The target is a helix-turn-helix protein from Alphaproteobacteria.

Target sequence: MTPEQCRAGRALVDWSRERLADASKVSHRTIVDFERGARAPRAGTLEALRHALEDLGVVFLASGEVKDGGPGVRLKKEG

Starting nanobody (VHH), numbered sequentially along the chain: QVQLVESGGGLVQPGRSLRLSCAASGYTLSLGSNAWYRQAPGKQRELVASISSLELTWYADSVKGRFTISRDNGKNTVYLQMNSLKPEDTAVYYCNVDKYNYWGQGTQVTVSS

Structure prediction before any mutation:
Amino acid sequence: MTPEQCRAGRALVDWSRERLADASKVSHRTIVDFERGARAPRAGTLEALRHALEDLGVVFLASGEVKDGGPGVRLKKEG
Amino acid sequence: QVQLVESGGGLVQPGRSLRLSCAASGYTLSLGSNAWYRQAPGKQRELVASISSLELTWYADSVKGRFTISRDNGKNTVYLQMNSLKPEDTAVYYCNVDKYNYWGQGTQVTVSS
Repeated sequence: MTPEQCRAGRALVDWSRERLADASKVSHRTIVDFERGARAPRAGTLEALRHALEDLGVVFLASGEVKDGGPGVRLKKEG
Repeated sequence: QVQLVESGGGLVQPGRSLRLSCAASGYTLSLGSNAWYRQAPGKQRELVASISSLELTWYADSVKGRFTISRDNGKNTVYLQMNSLKPEDTAVYYCNVDKYNYWGQGTQVTVSS
């Protein structure tokens, strides 16, 4: 999960960073630092953030990955 | 001018049910994310359940399968149905609107034999 994907996932479910912090039990400051690209969190922290958003129904995609899901947005591949 | 009014709290025995309501005025709840939080004495406030504008729901592990959040857009009201209540659910329950950080006054839920 990238900083950009985290921001997009939150937007899909109308969650602030504060709400994500409350759900994931990751500090608000850690989420801010992660989403602005200032510091990569530990793997366990990243997993907690991703799990909270997945629990709500967000589906994260790797580049080129195809999964069944609802409405969303993704970047085009470099051609 | 935004008001969130919670109701439905009370004293109940373990295993019983309560339904909390949060009626909103001055804001349309369906435009964003709504939530129920709770705070037990001596503990930090915790997120219990959330519902998005698209009606996607999230639940804390401690309440999954027992609590259901829902919204009636016609009544501009969000609900928390609490089944199989346990003493650990004893807390003040607060309604919250995420976007502008609006909070209700809270309603007390006490589960005791």

All structures and binding outcomes here are computed predictions, not measurements.

The first design changes N to D at position 34 in the binder's CDR1 and T to K at position 57 in CDR2. It scores above the starting nanobody and becomes the template for further mutations. Before and after, position 34 only grazes target R19, and position 57 grazes target D55 and L56. Each new charge may complement an opposite one nearby, but this pair cannot show which matters.

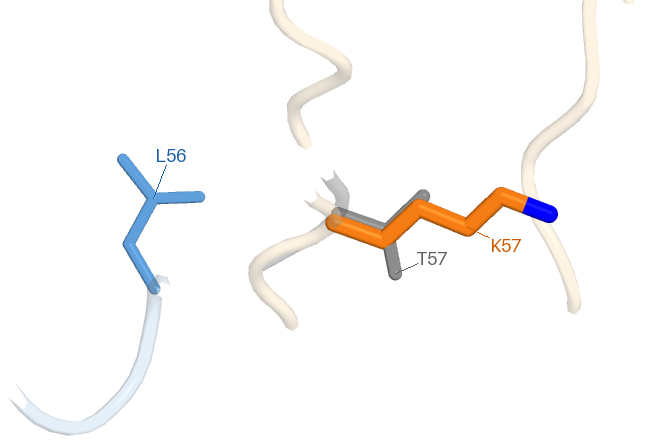
T to K at position 57 beside target L56, with the old side chain gray, the new one orange and the target blue. The close-ups each come from a single predicted structure, whose polar contacts are dashed; a bond that most other predictions lack is treated as absent in the text.

Changing D to S at position 98 in CDR3 makes binding far less likely, by the model. The aspartate hydrogen-bonds to the side chain and backbone of target S16 and rests against S16 and R19. Serine reaches only the backbone of target D14 and S16. Binder S33 gains a backbone bond to target D14, but binder S53 loses its bonds to that residue and binder Y37 stops packing against target R19, so the cost may extend beyond CDR3.

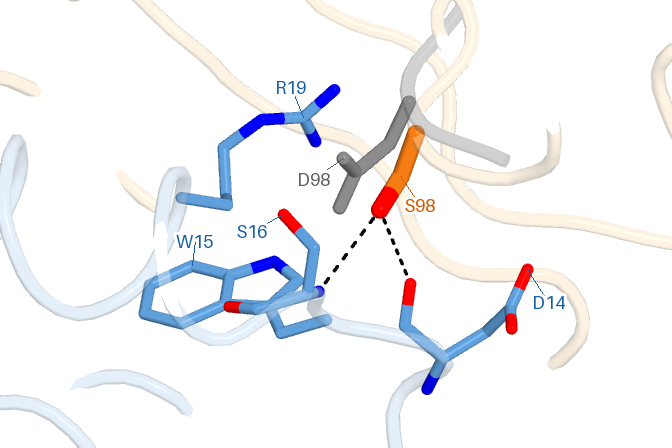
D to S at position 98, with target D14, W15, S16 and R19.

With W to Y at position 58 in CDR2, the design scores below the template. The tryptophan lies across target W15, A23, D55 and L56. Tyrosine adds a hydrogen bond to the backbone of target A23 but loses the contact with D55, which suggests that broad coverage of this mostly nonpolar patch is worth more than the new bond.

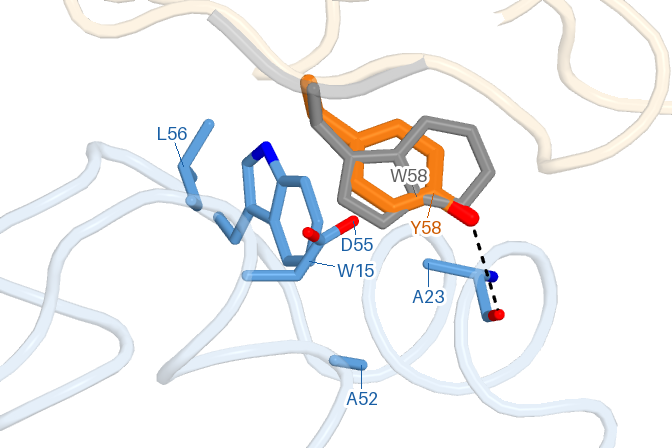
W to Y at position 58, with target W15, A23, A52, D55 and L56.

The next design, N to D at position 96 in CDR3, is less likely to bind, by the model. A hydrogen bond to target R19 becomes a salt bridge, so the contacts alone do not explain the drop. Stripping water from a carboxylate may cost more here than the charge pairing returns.

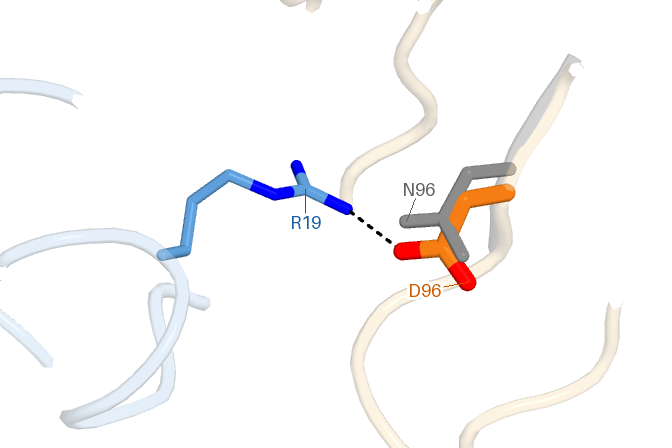
N to D at position 96, with target R19.

Two CDR2 mutations, S to R at position 53 and K to T at position 57, together score about level with the template, which stays in place. A salt bridge to target D14 replaces the hydrogen bonds from the serine's backbone and side chain, possibly an even trade. Position 57 remains at the fringe of target D55 and L56.

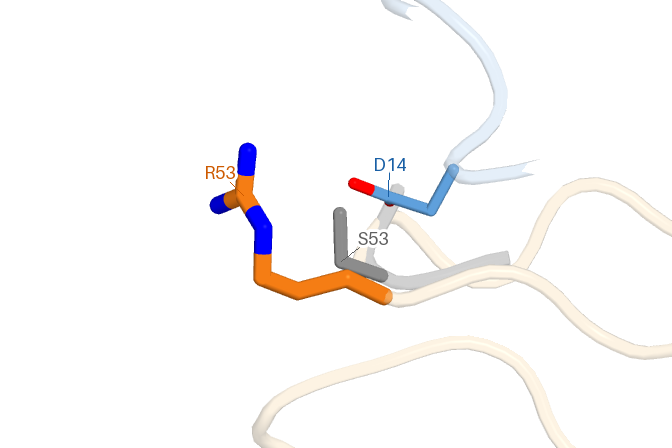
S to R at position 53, with target D14.

In CDR1, S to T at position 33 with A to T at position 35 scores far below the template. Binder S33 normally sits against target D14 and hydrogen-bonds to target R19, which binder A35 just reaches. The mutant cannot be placed reliably on the target. Branched side chains may crowd this spot, though neither mutation can be blamed individually.

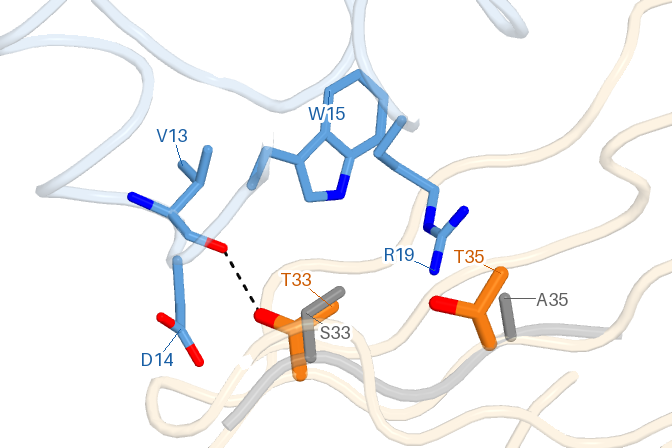
S to T at position 33 and A to T at position 35, with target V13, D14, W15 and R19.

Combining S to T at position 50 in CDR2 with D to E at position 98 lowers the predicted likelihood of binding. Glutamate keeps the aspartate's contacts and adds a salt bridge to target R19. Threonine touches target W15 and R19 but lacks the serine's hydrogen bonds to them, and binder Y37 no longer packs against R19. These losses may outweigh the added charge pair.

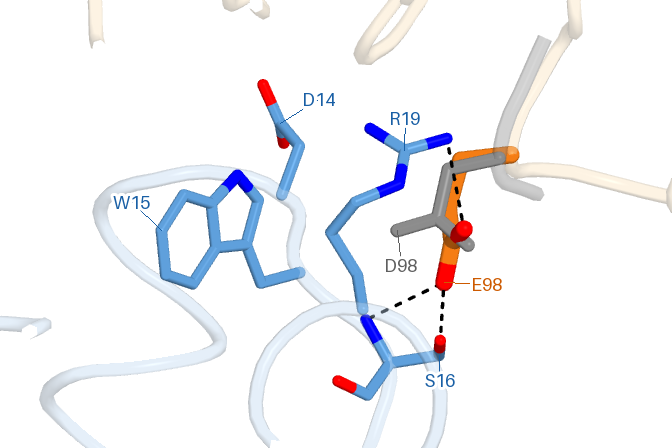
D to E at position 98, with target D14, W15, S16 and R19.

A design with D to K at position 34 and V to F at position 97, in CDR3, scores below the template. Position 34 still skims target R19, phenylalanine makes no consistent target contact where valine brushes R19, and binder S33 gains a bond to the backbone of target D14. These small shifts explain little. Repulsion between lysine and the target arginine is plausible, as is a poor fit for the ring.

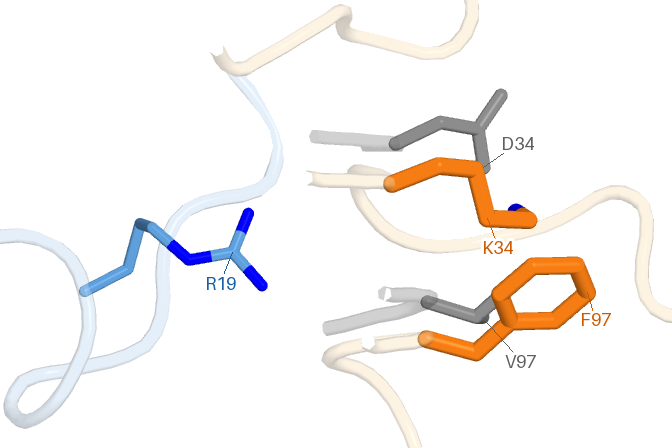
D to K at position 34 and V to F at position 97, with target R19.

Mutating K to R at position 57 leaves the design about as likely to bind, by the model, and the template keeps its lysine. Both side chains only brush target D55 and L56, so the arginine's extra hydrogen-bonding capacity appears to go unused.

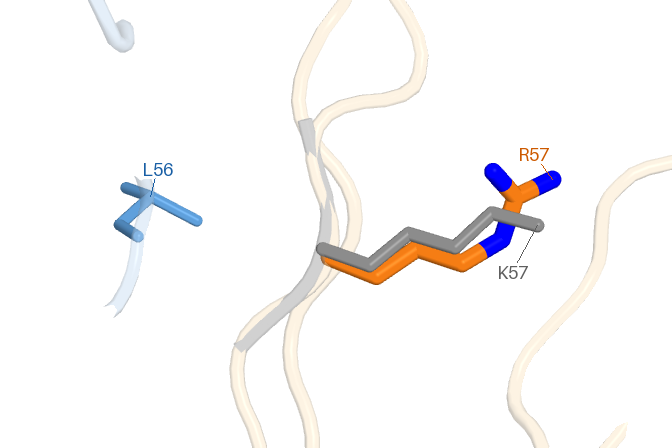
K to R at position 57, with target L56.

Pairing D to E at position 34 with W to K at position 58 puts the design far below the template. No dependable binding arrangement is predicted. The first mutation keeps a negative charge near target R19, while the second replaces the ring covering target W15, A23, D55 and L56 with a flexible, charged chain. The tyrosine result makes the lost tryptophan the likelier cause, although the mutations are not separated.

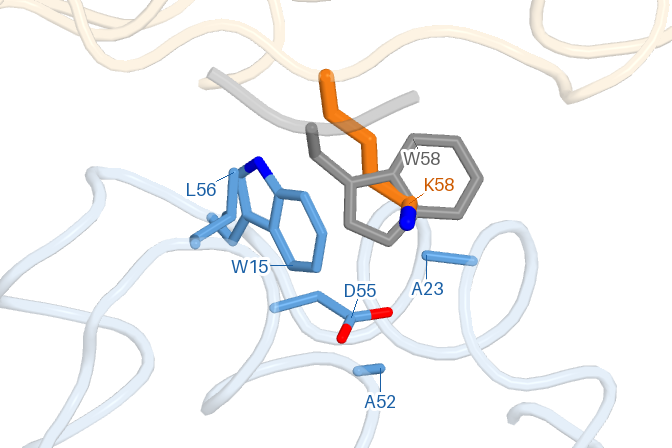
W to K at position 58, with target W15, A23, A52, D55 and L56.

On its own, A to P at position 35 makes the design far less likely to bind, by the model. The alanine has only a glancing contact with target R19, yet with proline no convincing complex forms. Proline removes a backbone hydrogen-bond donor and restricts the chain, so it may distort the strand that supports the binding face.

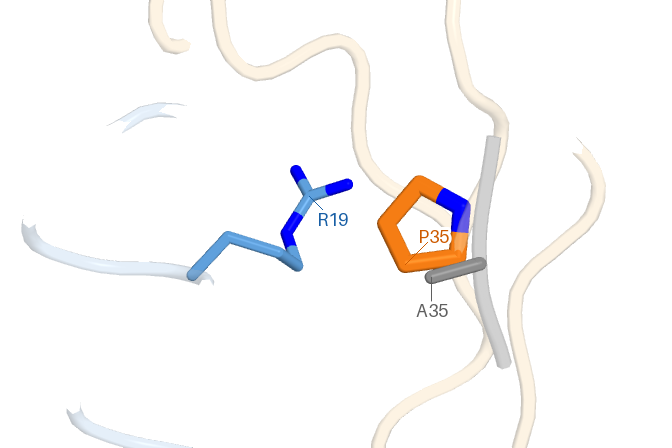
A to P at position 35, with target R19.

Reverting K to T at position 57 alone scores about the same as the template, and the reversion is not carried forward. Contact with target D55 and L56 stays marginal. Since threonine, lysine and arginine all perform alike here, the first design's gain probably comes from binder D34.

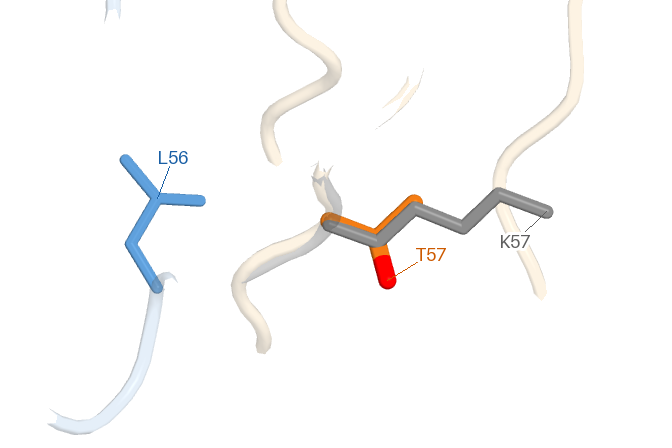
K to T at position 57, with target L56.

With S to P at position 53, the design scores above the template and replaces it. Proline gives up the serine's hydrogen bonds to target D14 and rests against that residue instead. Meanwhile binder S33 gains a bond from its backbone to target D14 and another to target W15. A stiffer CDR2 may help seat the neighboring CDR1 against this target loop.

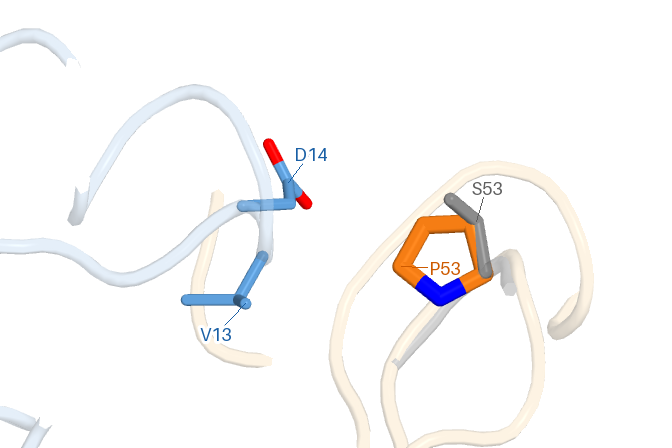
S to P at position 53, with target V13 and D14.

Changing L to S at position 31 in CDR1 leaves the predicted likelihood of binding essentially unchanged, and the template stays as it is. Either residue makes only faint contact with target D14, so the leucine's bulk seems to add little.

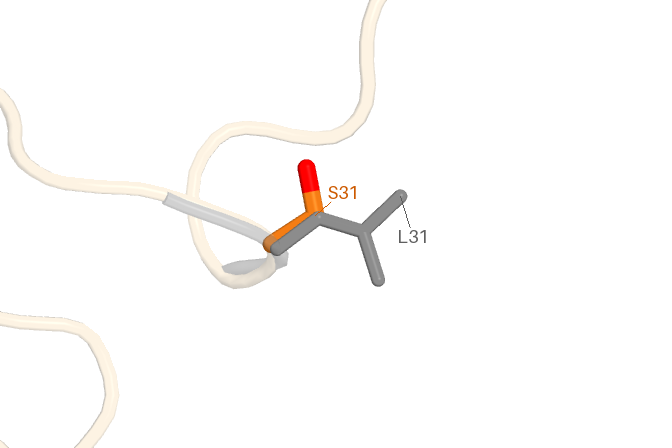
L to S at position 31, with no target residue near enough to be drawn.

Next, L to S at position 31 comes together with D to S at position 98. This design is more likely to bind, by the model, and becomes the template. Binder S31 has no lasting target contact, and S98 trades the aspartate's contacts with target S16 and R19 for a hydrogen bond to target D14. Binder S33 loses its bond to target W15 but gains one to the D14 backbone, and binder A35 settles against target R19.

Serine at position 98 scores far below the template earlier, so its effect evidently depends on its surroundings. One possibility is that binder P53, unlike S53, has no hydrogen bonds to lose when the interface shifts. A contribution from binder S31 cannot be excluded.

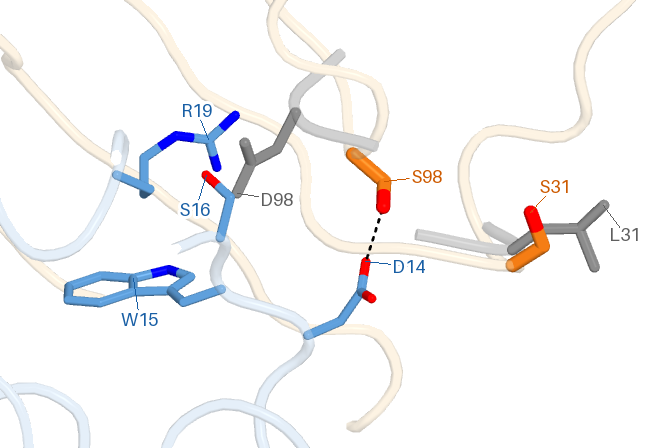
D to S at position 98 and L to S at position 31, with target D14, W15, S16 and R19.

The combination of S to Y at position 33 and S to D at position 50 scores far below the template. Binder S33 grips target D14, binder S50 bonds to target W15, and both hydrogen-bond to target R19. The mutant has no reliable placement, perhaps because a large ring or a buried charge cannot fit where these small residues sit.

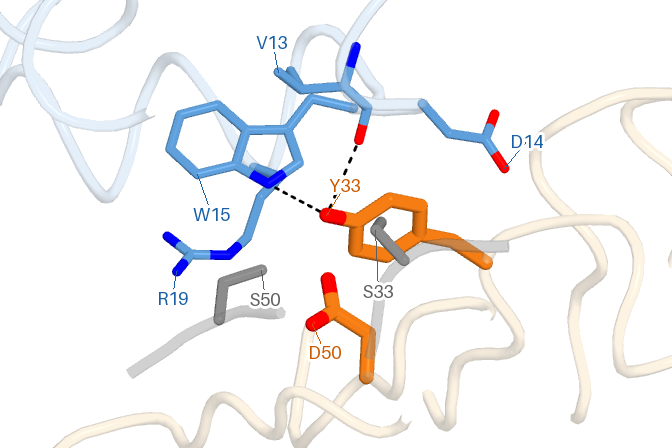
S to Y at position 33 and S to D at position 50, with target V13, D14, W15 and R19.

Introducing A to V at position 35 and V to L at position 97 makes binding far less likely, by the model. Position 35 still presses against target R19, but leucine loses the backbone hydrogen bond that binder V97 makes to it in the current template. Binder S33 and S50 also lose their bonds to this arginine, and binder L47 loses its packing there. Although S33 picks up a bond to the backbone of target V13, the added bulk seems to disrupt the arginine's pocket.

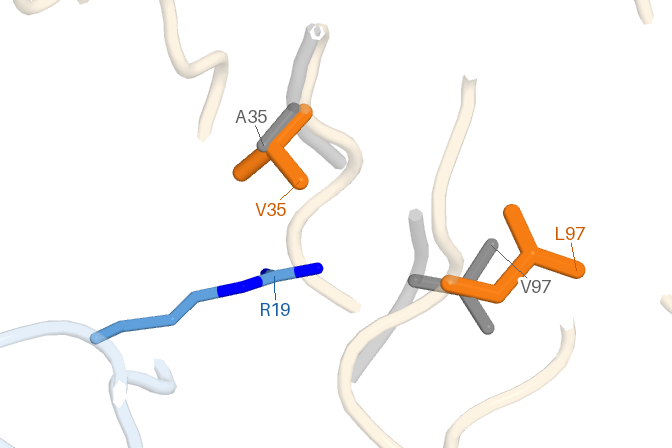
A to V at position 35 and V to L at position 97, with target R19.

In CDR3, V to N at position 97 with S to R at position 98 scores far below the template. The original residues bond to target R19 and D14 respectively, whereas the mutant's placement is too uncertain to assign contacts. A long, positive side chain near target R19 may be unfavorable, or the valine may be needed to support the loop.

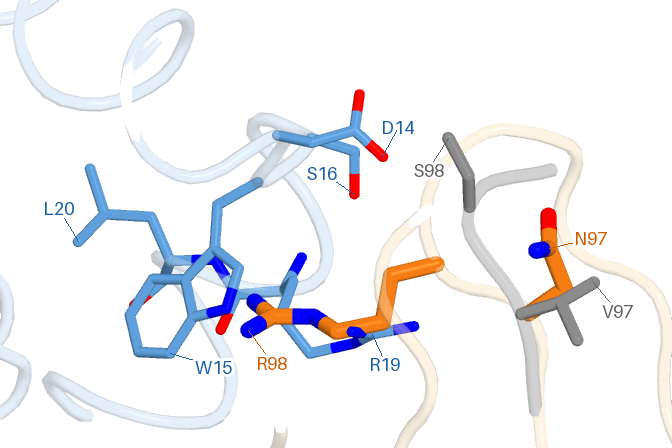
S to R at position 98 and V to N at position 97, overlaid on the template's pose, with target D14, W15, S16, R19 and L20.

The best design overall carries L to S at position 31, N to D at position 34, S to P at position 53, T to K at position 57 and D to S at position 98. It scores far above the starting nanobody, and its interface is predicted with confidence.

Final sequence: QVQLVESGGGLVQPGRSLRLSCAASGYTLSSGSDAWYRQAPGKQRELVASISPLELKWYADSVKGRFTISRDNGKNTVYLQMNSLKPEDTAVYYCNVSKYNYWGQGTQVTVSS

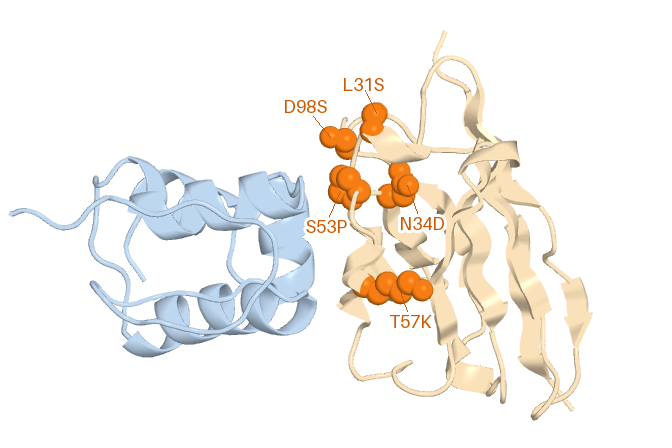
The whole final complex, with the target pale blue, the binder pale orange and the side chains that differ from the start as orange spheres.

The predictions favor a binder that surrounds target R19 closely. Binder S33, S50, N96 and the backbone of V97 supply hydrogen bonds, A35 supplies a small packing surface, and framework Y37 and L47 contact both R19 and target D22. Small or neutral polar residues appear best at positions 33, 35, 50 and 96, with an aspartate at the periphery in position 34. Neither design that adds a direct salt bridge to R19 scores above its template.

At the target loop around D14, the favored arrangement combines hydrogen bonds from binder S33 and S98 with packing from P53, although S98 is favored only alongside P53 and S31. The patch formed by target W15, A23, D55 and L56 is best served by tryptophan at binder position 58. Further predicted contacts, untested by mutation, join binder S52 to target V13, binder L56 to target L56, binder K64 to target D55, and binder Y100 to target E18 and D22.

Binder positions 31 and 57 tolerate the substitutions tried. The predictions argue against proline at position 35, against replacing the tryptophan at position 58, and against adding bulk or charge to the binder residues that directly enclose target R19.